# Swapping antibody side chains against a DUF4296 protein

The target is a DUF4296 domain-containing protein from unclassified Ignavibacteria. Its modelled binding site is mostly helical, with aromatic and aliphatic side chains interspersed with polar and charged ones.

Target sequence: MKLYFNKSSPAIFFTFVLFLCFNCSKEKIIEEDKLVLIYSDMLVAQDTINLSAAGLDSLRDAVLNKYDVNEQLYKTTLDYYNQDPDKWEVFFDKVIVHVGSLRKKPG

Starting antibody Fv: VH: EVQLVESGGGLVQPGGSLRLSCAASGFLFDFYAMNWVRQAPGKGLEWVSWINPQSGRTYYADSVKGRFTISRDNAKNSLSLQMNSLRDEDTAVYYCAREKIGDYTLPMAVWGQGTTVTVSS VL: DIQMTQSPSSVSASVGDRVTITCRASQGVDINVAWYQQKPGKAPKFLIYAASNLHSGVPSRFSGSGSGTDFTLTISSLQPEDFATYYCLQTYSFPRTFGGGTKVEIK

A model of the two together, with the target as the first chain:
């Protein structure tokens, strides 16, 4: 994710907020490797569980709880990734590798 | 039940615009890539566009680049195709299709019923 | 762009016959080929992914093979419900490309 500003100029509120969010890059978001596990578990579980609308909500809650992550932290992390398409591309490449590694495990 | 439902098709003059929508239900929409595929009357399938699960990356067929824009609203479980500068050759049934990412990608494993676009010359 | 050349363009066969459809890529696509069935007035139905893996619910009379540039869809014993047009798709690179289709007609 691109850190937005390196100037001290106060002229743009969005610039000022994103400069503070450069410092806020220390804000709690889910570390990428952990997010890969969360996303992968949700993908895999959707194939193996009968999913009603209630089942979809339960699936999301169960996976987040497994990794000790609340919905707000999850949403904040997704918003962080949404700022930069290249972050998502790198992330999805890791999900693909991780899901593939599950199939290679000996039996 | 997993469902995709396209809408927004219709009759339009060359040079005109249309916006297609695809409503998704029964799955976690933001976990799947989405495609648009079209089929002109009596012709084969033609891939049109793709978007990643979180709207970060898009790709287009050369025939539509610069004229069509794929987008998604994950909060509304909605996929869109904005079509501008329409031509006679854009006449087709337009399908949205869900794609699961993974080591063995399931490309376009779930399809909608299609919506018809007719560009009348 | 990778061109997918599908042959034959049509085939007439009897119930119980073995039908073979081929698809050739203009350059190597590893195993990144899927197969679809489409009946008149309906959306395509997903049959095979990664060249040879049957999608859930697809009858075992369907099989796929190939890697690199040459791919085959086989129907081991044609049934009346197999009247359709069949398409291959490469997903190795963007833009994604379908083959031209093979119409299977029962005599």
């Amino acid at each position: 994710m691109k850190l937005y500003f390196n100037k001290s100029s106060p002229a743009i509120f969005f610039t000022f907020v994103l400069f503070l969010c450069f410092n806020c890059s220390k804000e709690k978001i889910i570390e990428e490797d952990k997010l890969v596990l969360i996303y992968s578990d949700m993908l895999v579980a959707q194939d193996t569980i009968n999913l009603s609308a209630a089942g979809l909500d339960s699936l999301r809650d169960a996976v987040l709880n497994k990794y000790d992550v609340n919905e707000q932290l999850y949403k904040t992390t997704l918003d962080y990734y949404n700022q930069d398409p290249d972050k998502w591309e790198v992330f999805f490449d890791k999900v693909i590798v991780h899901v593939g590694s599950l199939r290679k495990k000996p039996g | 039940e997993v469902q995709l439902v396209e809408s927004g098709g219709g009759l339009v003059q060359p040079g005109g615009s249309l916006r297609l929508s695809c409503a998704a239900s029964g799955f976690l929409f933001d976990f799947y890539a989405m495609n648009w595929v079209r089929q002109a009357p009596g012709k084969g399938l033609e891939w049109v566009s793709w978007i990643n699960p979180q709207s970060g990356r898009t790709y287009y067929a050369d025939s539509v680049k610069g004229r069509f824009t794929i987008s998604r609203d994950n909060a509304k479980n909605s996929l869109s195709l904005q079509m501008n500068s329409l031509r006679d050759e854009d006449t087709a049934v337009y399908y949205c299709a869900r794609e699961k990412i993974g080591d063995y990608t399931l490309p376009m494993a779930v399809w909608g019923q299609g919506t018809t676009v007719t560009v009348s010359s | 762009d990778i061109q997918m050349t599908q042959s034959p363009s049509s085939v007439s066969a009897s119930v119980g016959d073995r039908v073979t459809i081929t698809c050739r890529a203009s350059q190597g696509v590893d195993i990144n080929v899927a197969w679809y069935q489409q009946k008149p007035g309906k959306a395509p139905k997903f049959l095979i992914y990664a060249a040879s893996n049957l999608h859930s619910g697809v009858p075992s009379r369907f099989s796929g093979s190939g890697s690199g540039t040459d791919f085959t869809l086989t129907i081991s014993s044609l049934q009346p419900e197999d009247f359709a047009t069949y398409y291959c798709l490469q997903t190795y690179s963007f833009p994604r490309t379908f083959g031209g289709g093979t119409k299977v007609e029962i005599k």

All structures and binding effects here are computed predictions, not laboratory measurements. Numbering is sequential along each chain, and every swap falls in the heavy chain.

At the start, the heavy chain carries the interface, with no steady contact from the light chain. CDR-H1 lies along target Tyr39, Leu43 and Gln46, CDR-H2 meets target Trp88 and Phe92, and CDR-H3 reaches target Asp47 and Arg103. Each step modifies the best design so far, the working design.

## Step 1: heavy F27R/Y59E

F27R/Y59E makes predicted binding much weaker. Beforehand, heavy Phe27 only grazes target Gln46 and Leu56, and heavy Tyr59 has no lasting contact. The variant cannot be placed reliably, so its contacts are unknown. One or both aromatics may support loop shape in a way these charged residues cannot. The starting design stays.

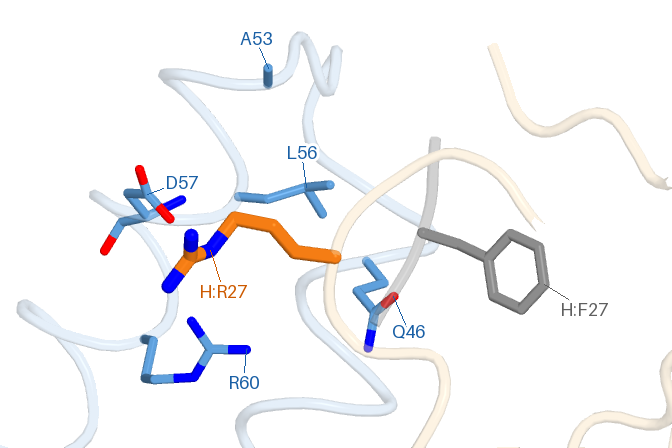
Heavy F27R overlaid on the earlier pose near target Gln46 and Leu56, with the old side chain gray, the new one orange and target residues blue. The close-ups each come from a single predicted structure, whose polar contacts are dashed; the description keeps to bonds found in a majority of the models.

## Step 2: heavy N52H

In the N52H variant, predicted recognition of the target is greatly improved. Like asparagine, histidine rests against target Phe92, but its ring probably offers that aromatic neighbor a broader face.

The surroundings shift too. Heavy Ser55 gains contact with target Pro85 and a hydrogen bond to Glu89, and heavy Tyr32 reaches target Leu43. Losses include the salt bridge from heavy Arg57 to target Asp86 and the backbone hydrogen bond from heavy Asp30 to target Tyr39. N52H joins the working design.

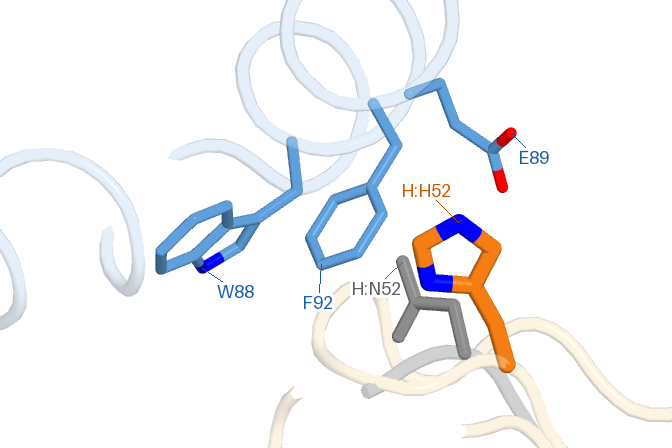
Heavy N52H beside target Trp88, Glu89 and Phe92.

## Step 3: heavy P53G

The prediction flags P53G for a possible large loss of affinity. Heavy Pro53 sits against target Phe92, and glycine gives up that contact. Heavy Ser55 also loses its hydrogen bond to target Glu89, and new contacts nearby apparently fail to compensate. Proline likely supplies both nonpolar surface and loop stiffness, and it stays.

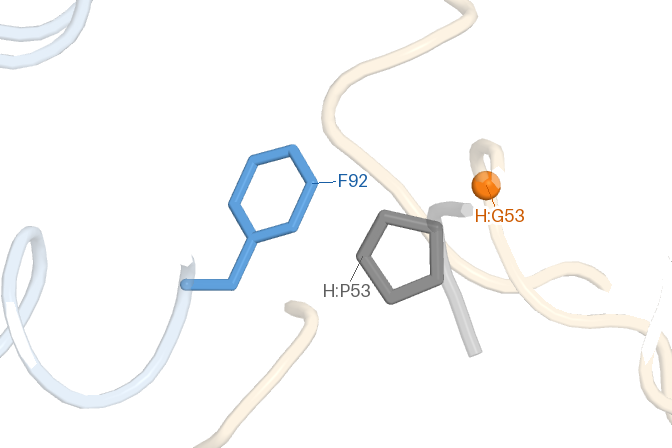
Heavy P53G beside target Phe92.

## Step 4: heavy F27R/Q54W

Against the working design, F27R/Q54W is predicted to leave the antibody a far poorer binder. Heavy Gln54 hydrogen bonds to target Tyr39 and lies against Trp88 and Phe92, while the variant has no dependable pose. Tryptophan may be too bulky here, but F27R, shared with step 1, could equally be responsible. Neither swap is kept.

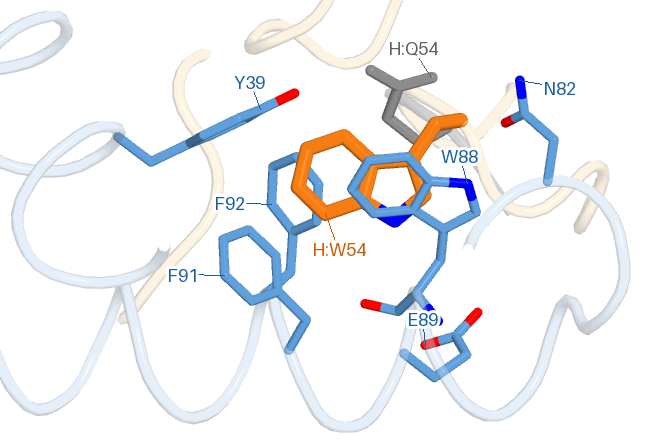
Heavy Q54W overlaid on the earlier pose near target Tyr39, Trp88 and Phe92.

## Step 5: heavy F31M/Q54K

If F31M/Q54K is tested, it is expected to come out ahead of the working design. Heavy Met31 covers target Tyr39, Met42 and Leu43, just as phenylalanine does. Heavy Lys54 drops the hydrogen bond to target Tyr39 but remains against Trp88 and Phe92.

Flexible methionine may fit the nonpolar patch comfortably, and lysine's long, positively charged side chain may suit the aromatic rings. The credit cannot be divided, and both carry forward.

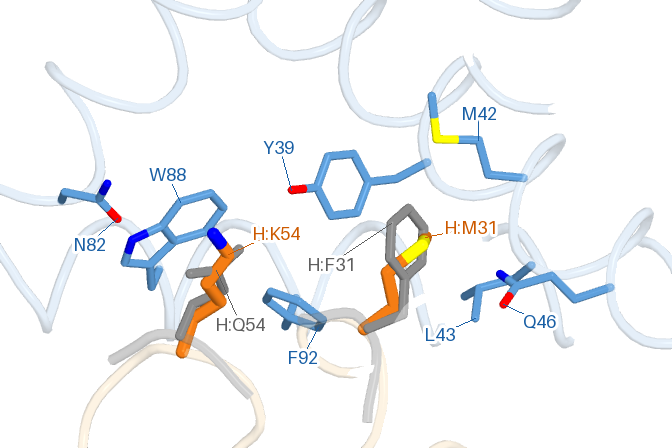
Heavy F31M/Q54K with target Tyr39, Met42, Leu43, Trp88 and Phe92.

## Step 6: heavy M31F/Y104D

M31F/Y104D makes little difference to modelled binding. Heavy Phe31 covers the same patch as methionine, and heavy Asp104 takes over tyrosine's contact with target Arg103 without forming a salt bridge. Both positions look tolerant, unless opposing effects cancel. The working design is unchanged.

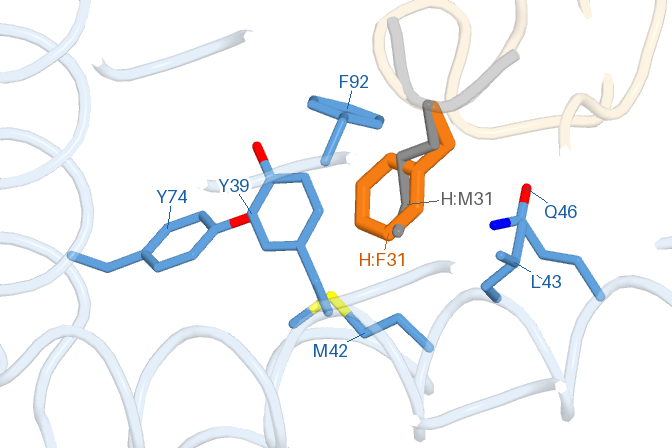
Heavy M31F beside target Tyr39, Met42 and Leu43.

## Step 7: heavy F27V/S55E

In the F27V/S55E variant, computed recognition is far poorer than in the working design. Heavy Ser55 fits against target Pro85 and hydrogen bonds to Glu89, so glutamate would bring bulk and negative charge next to an acid. Valine also removes the ring of heavy Phe27. With no reliable pose, either explanation remains a guess, and the pair is dropped.

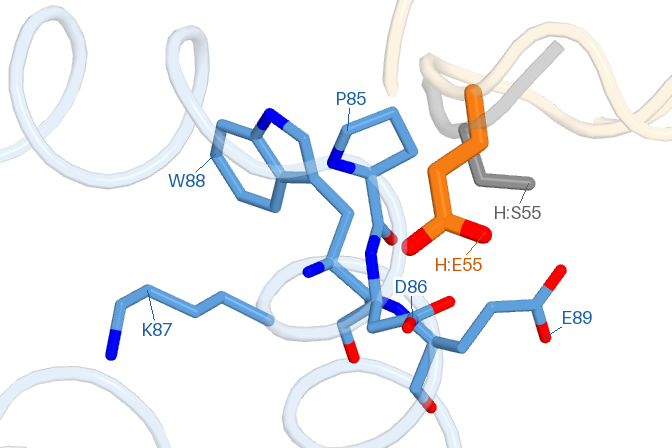
Heavy S55E overlaid on the earlier pose near target Pro85, Asp86 and Glu89.

## Step 8: heavy G26V/A109D

G26V/A109D is flagged for a predicted gain in affinity. Heavy Gly26 only brushes target Leu51 and Leu56, whereas valine settles against the target loop at Leu51 and Ser52. In CDR-H3, heavy Ala109 has no steady contact, and aspartate puts a like charge near target Asp47.

The added nonpolar packing seems the likelier benefit, though neither swap is tried alone. Both enter the working design.

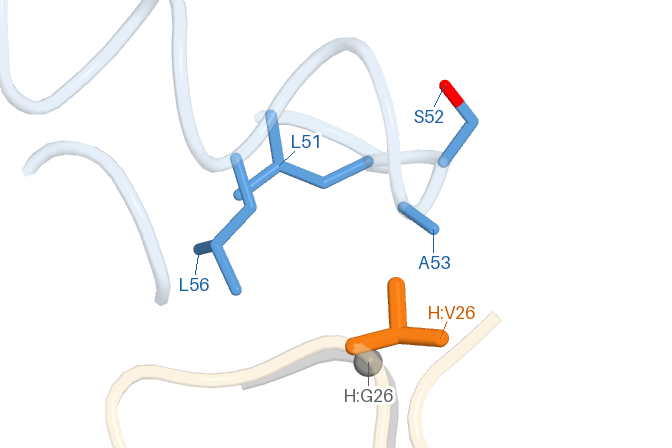
Heavy G26V beside target Leu51, Ser52 and Leu56.

## Step 9: heavy S55M/D103E

Compared with the working design, S55M/D103E is predicted to give a much poorer binder. Heavy Met55 loses serine's hold on target Pro85 and Glu89, hydrogen bond included. Heavy Asp103 skims target Arg103, while its replacement rests on target Gly100. Elsewhere, heavy Lys54 gains a hydrogen bond to target Tyr39, and heavy Ile101 leaves target Leu43.

Losing the small polar serine is a plausible cost, although D103E may contribute. Both are set aside.

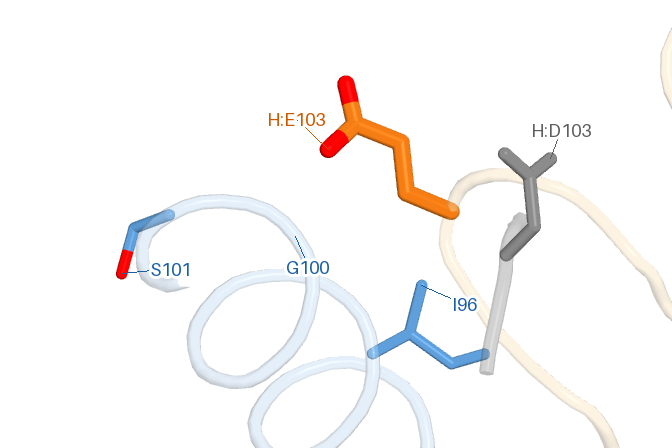
Heavy D103E near target Ile96 and Gly100, with the old binder overlaid on the new pose.

## Step 10: heavy V26N/D103E

Put to the test, V26N/D103E is expected to fall behind the working design. Heavy Asn26 keeps contact with target Ser52 and hydrogen bonds to the Ala53 backbone, but lacks valine's packing against Leu51. Heavy Glu103 hardly reaches target Ile96, and heavy Ile101 again loses target Leu43. The new hydrogen bond seems not to repay the lost nonpolar contacts, and neither swap stays.

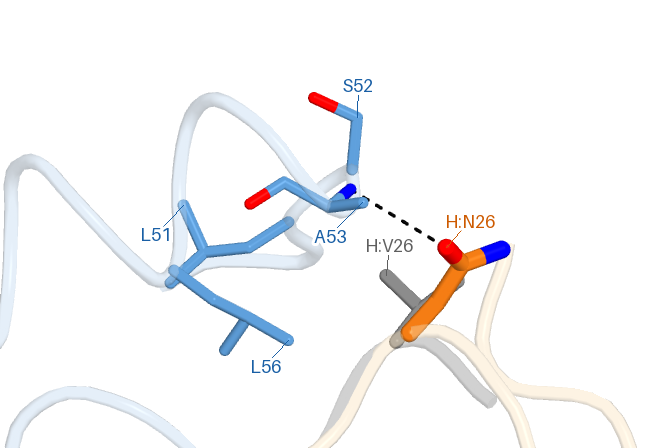
Heavy V26N beside target Leu51, Ser52 and Ala53.

## Step 11: heavy D103G

D103G leaves predicted binding about the same. Heavy Asp103 makes only glancing contact with target Arg103, and glycine is similarly marginal at target Ile96. The side chain appears to add little, and the working design keeps aspartate.

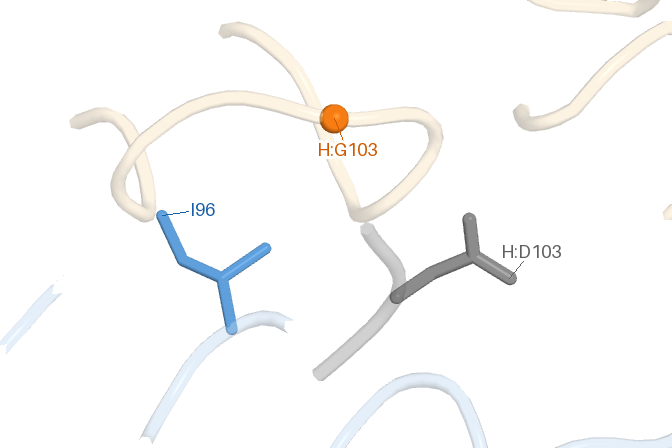
Heavy D103G near target Ile96, with the old binder overlaid on the new pose.

## Step 12: heavy V26G/K54Q

In the V26G/K54Q variant, modelled recognition is poorer than in the working design. Heavy Gly26 gives up close packing against target Leu51 and Ser52, while heavy Gln54 recovers its hydrogen bond to target Tyr39. That suggests at least one of valine and lysine is useful, without showing which. Both are retained.

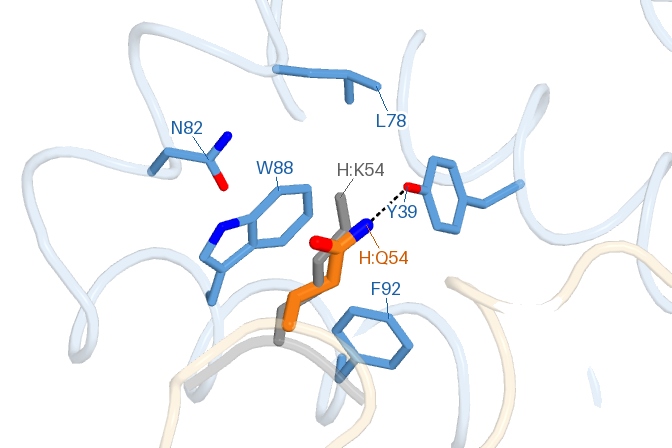
Heavy K54Q beside target Tyr39, Trp88 and Phe92.

## Step 13: heavy F27W/K54F

The prediction flags F27W/K54F for a possible steep drop in affinity. Heavy Phe27 lies at the edge of the interface and heavy Lys54 against target Trp88 and Phe92, but the variant finds no trustworthy placement. The bulkier rings may distort CDR-H1 or crowd the target's aromatics. The pair is discarded.

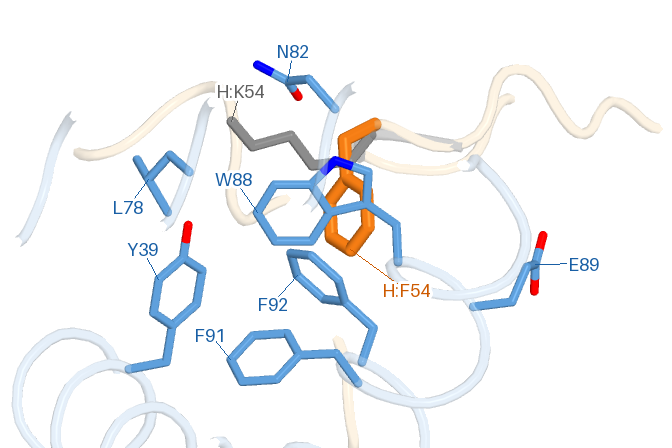
Heavy K54F overlaid on the earlier pose near target Tyr39, Trp88 and Phe92.

## Step 14: heavy M31F/Y104K

Against the working design, M31F/Y104K is predicted to leave binding essentially unchanged. Heavy Phe31 again matches methionine's contacts. Heavy Tyr104 now only brushes target Ile96 and Gly100, and lysine just grazes Ile96. The salt bridge from heavy Lys100 to target Asp47 disappears with no evident net cost. The working design stands.

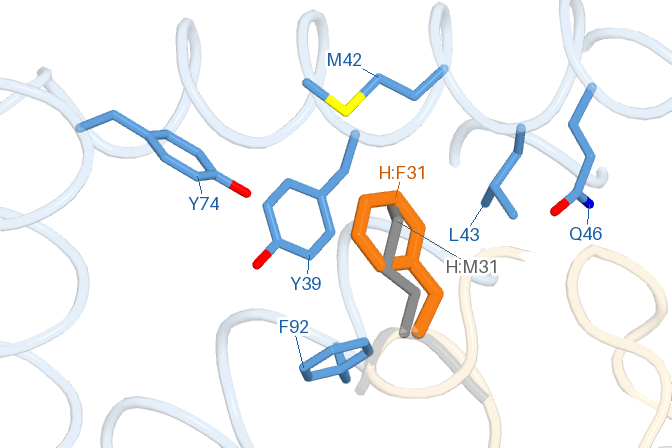
Heavy M31F with target Tyr39, Met42, Leu43 and Gln46.

## Step 15: heavy L28E/Y32L

If L28E/Y32L is tested, it is expected to land far behind the working design. Heavy Leu28 lies against target Met42, Gln46 and Leu56. Glutamate keeps the Leu56 contact and a backbone hydrogen bond to Gln46, but loses the other packing. Heavy Tyr32 covers target Leu43 and Gln46, whereas leucine scarcely reaches Leu43.

New salt bridges join heavy Glu28 to target Arg60 and heavy Arg98 to target Asp47, yet they apparently cannot replace the lost packing. Neither swap is adopted.

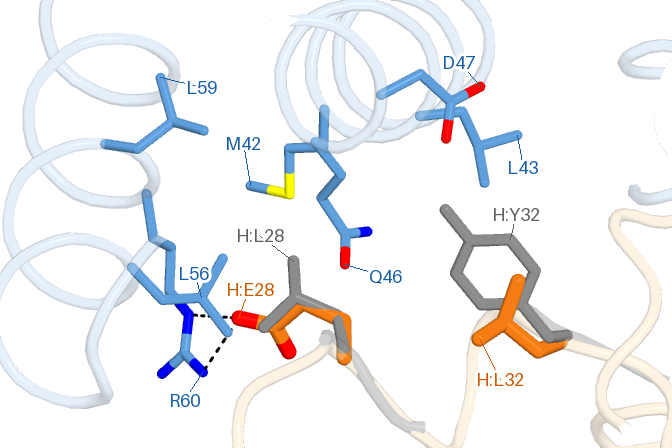
Heavy L28E/Y32L with target Met42, Leu43, Gln46, Leu56 and Arg60.

## The resulting design

The best design comes from step 8 and carries heavy G26V/F31M/N52H/Q54K/A109D. It is predicted to bind far better than the start, with a confidently modelled interface.

Final sequence: VH: EVQLVESGGGLVQPGGSLRLSCAASVFLFDMYAMNWVRQAPGKGLEWVSWIHPKSGRTYYADSVKGRFTISRDNAKNSLSLQMNSLRDEDTAVYYCAREKIGDYTLPMDVWGQGTTVTVSS VL: DIQMTQSPSSVSASVGDRVTITCRASQGVDINVAWYQQKPGKAPKFLIYAASNLHSGVPSRFSGSGSGTDFTLTISSLQPEDFATYYCLQTYSFPRTFGGGTKVEIK

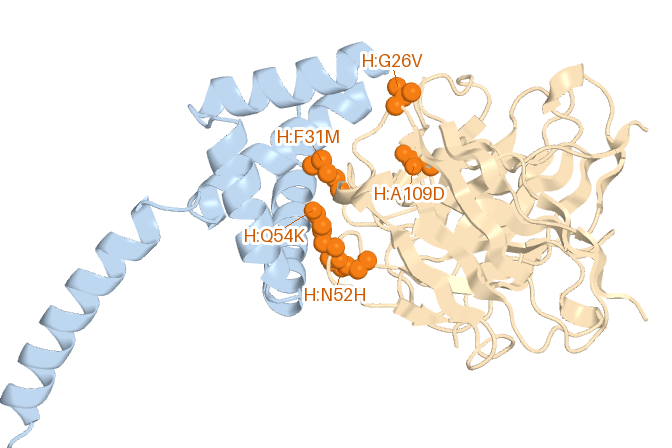
The whole final complex, with the target pale blue, the binder pale orange and side chains that differ from the start as orange spheres.

## What this target wants

The predictions favor a close fit of CDR-H2 around target Trp88, Glu89 and Phe92. Heavy His52 and Pro53, whose rings both meet target Phe92, have the clearest support because each is examined by a lone swap. Paired swaps point to lysine at heavy 54 and a small hydrogen bond donor, serine, at heavy 55. Heavy Arg57 adds a salt bridge to target Glu89.

In CDR-H1, they favor nonpolar coverage: heavy Val26 on target Leu51, heavy Leu28 on target Met42 and Leu56, methionine or phenylalanine at heavy 31, and heavy Tyr32 on target Leu43 and Gln46. CDR-H3 looks more permissive at heavy 104 and accepts glycine at heavy 103, although both variants with glutamate there fare worse.

The predictions argue against glycine at heavy 53, aromatics at 54, long side chains at 55, and trading nonpolar packing for polar contacts. They also favor leaving heavy Phe27 alone: despite its slight contact, every variant replacing it does far worse, though always alongside a second swap.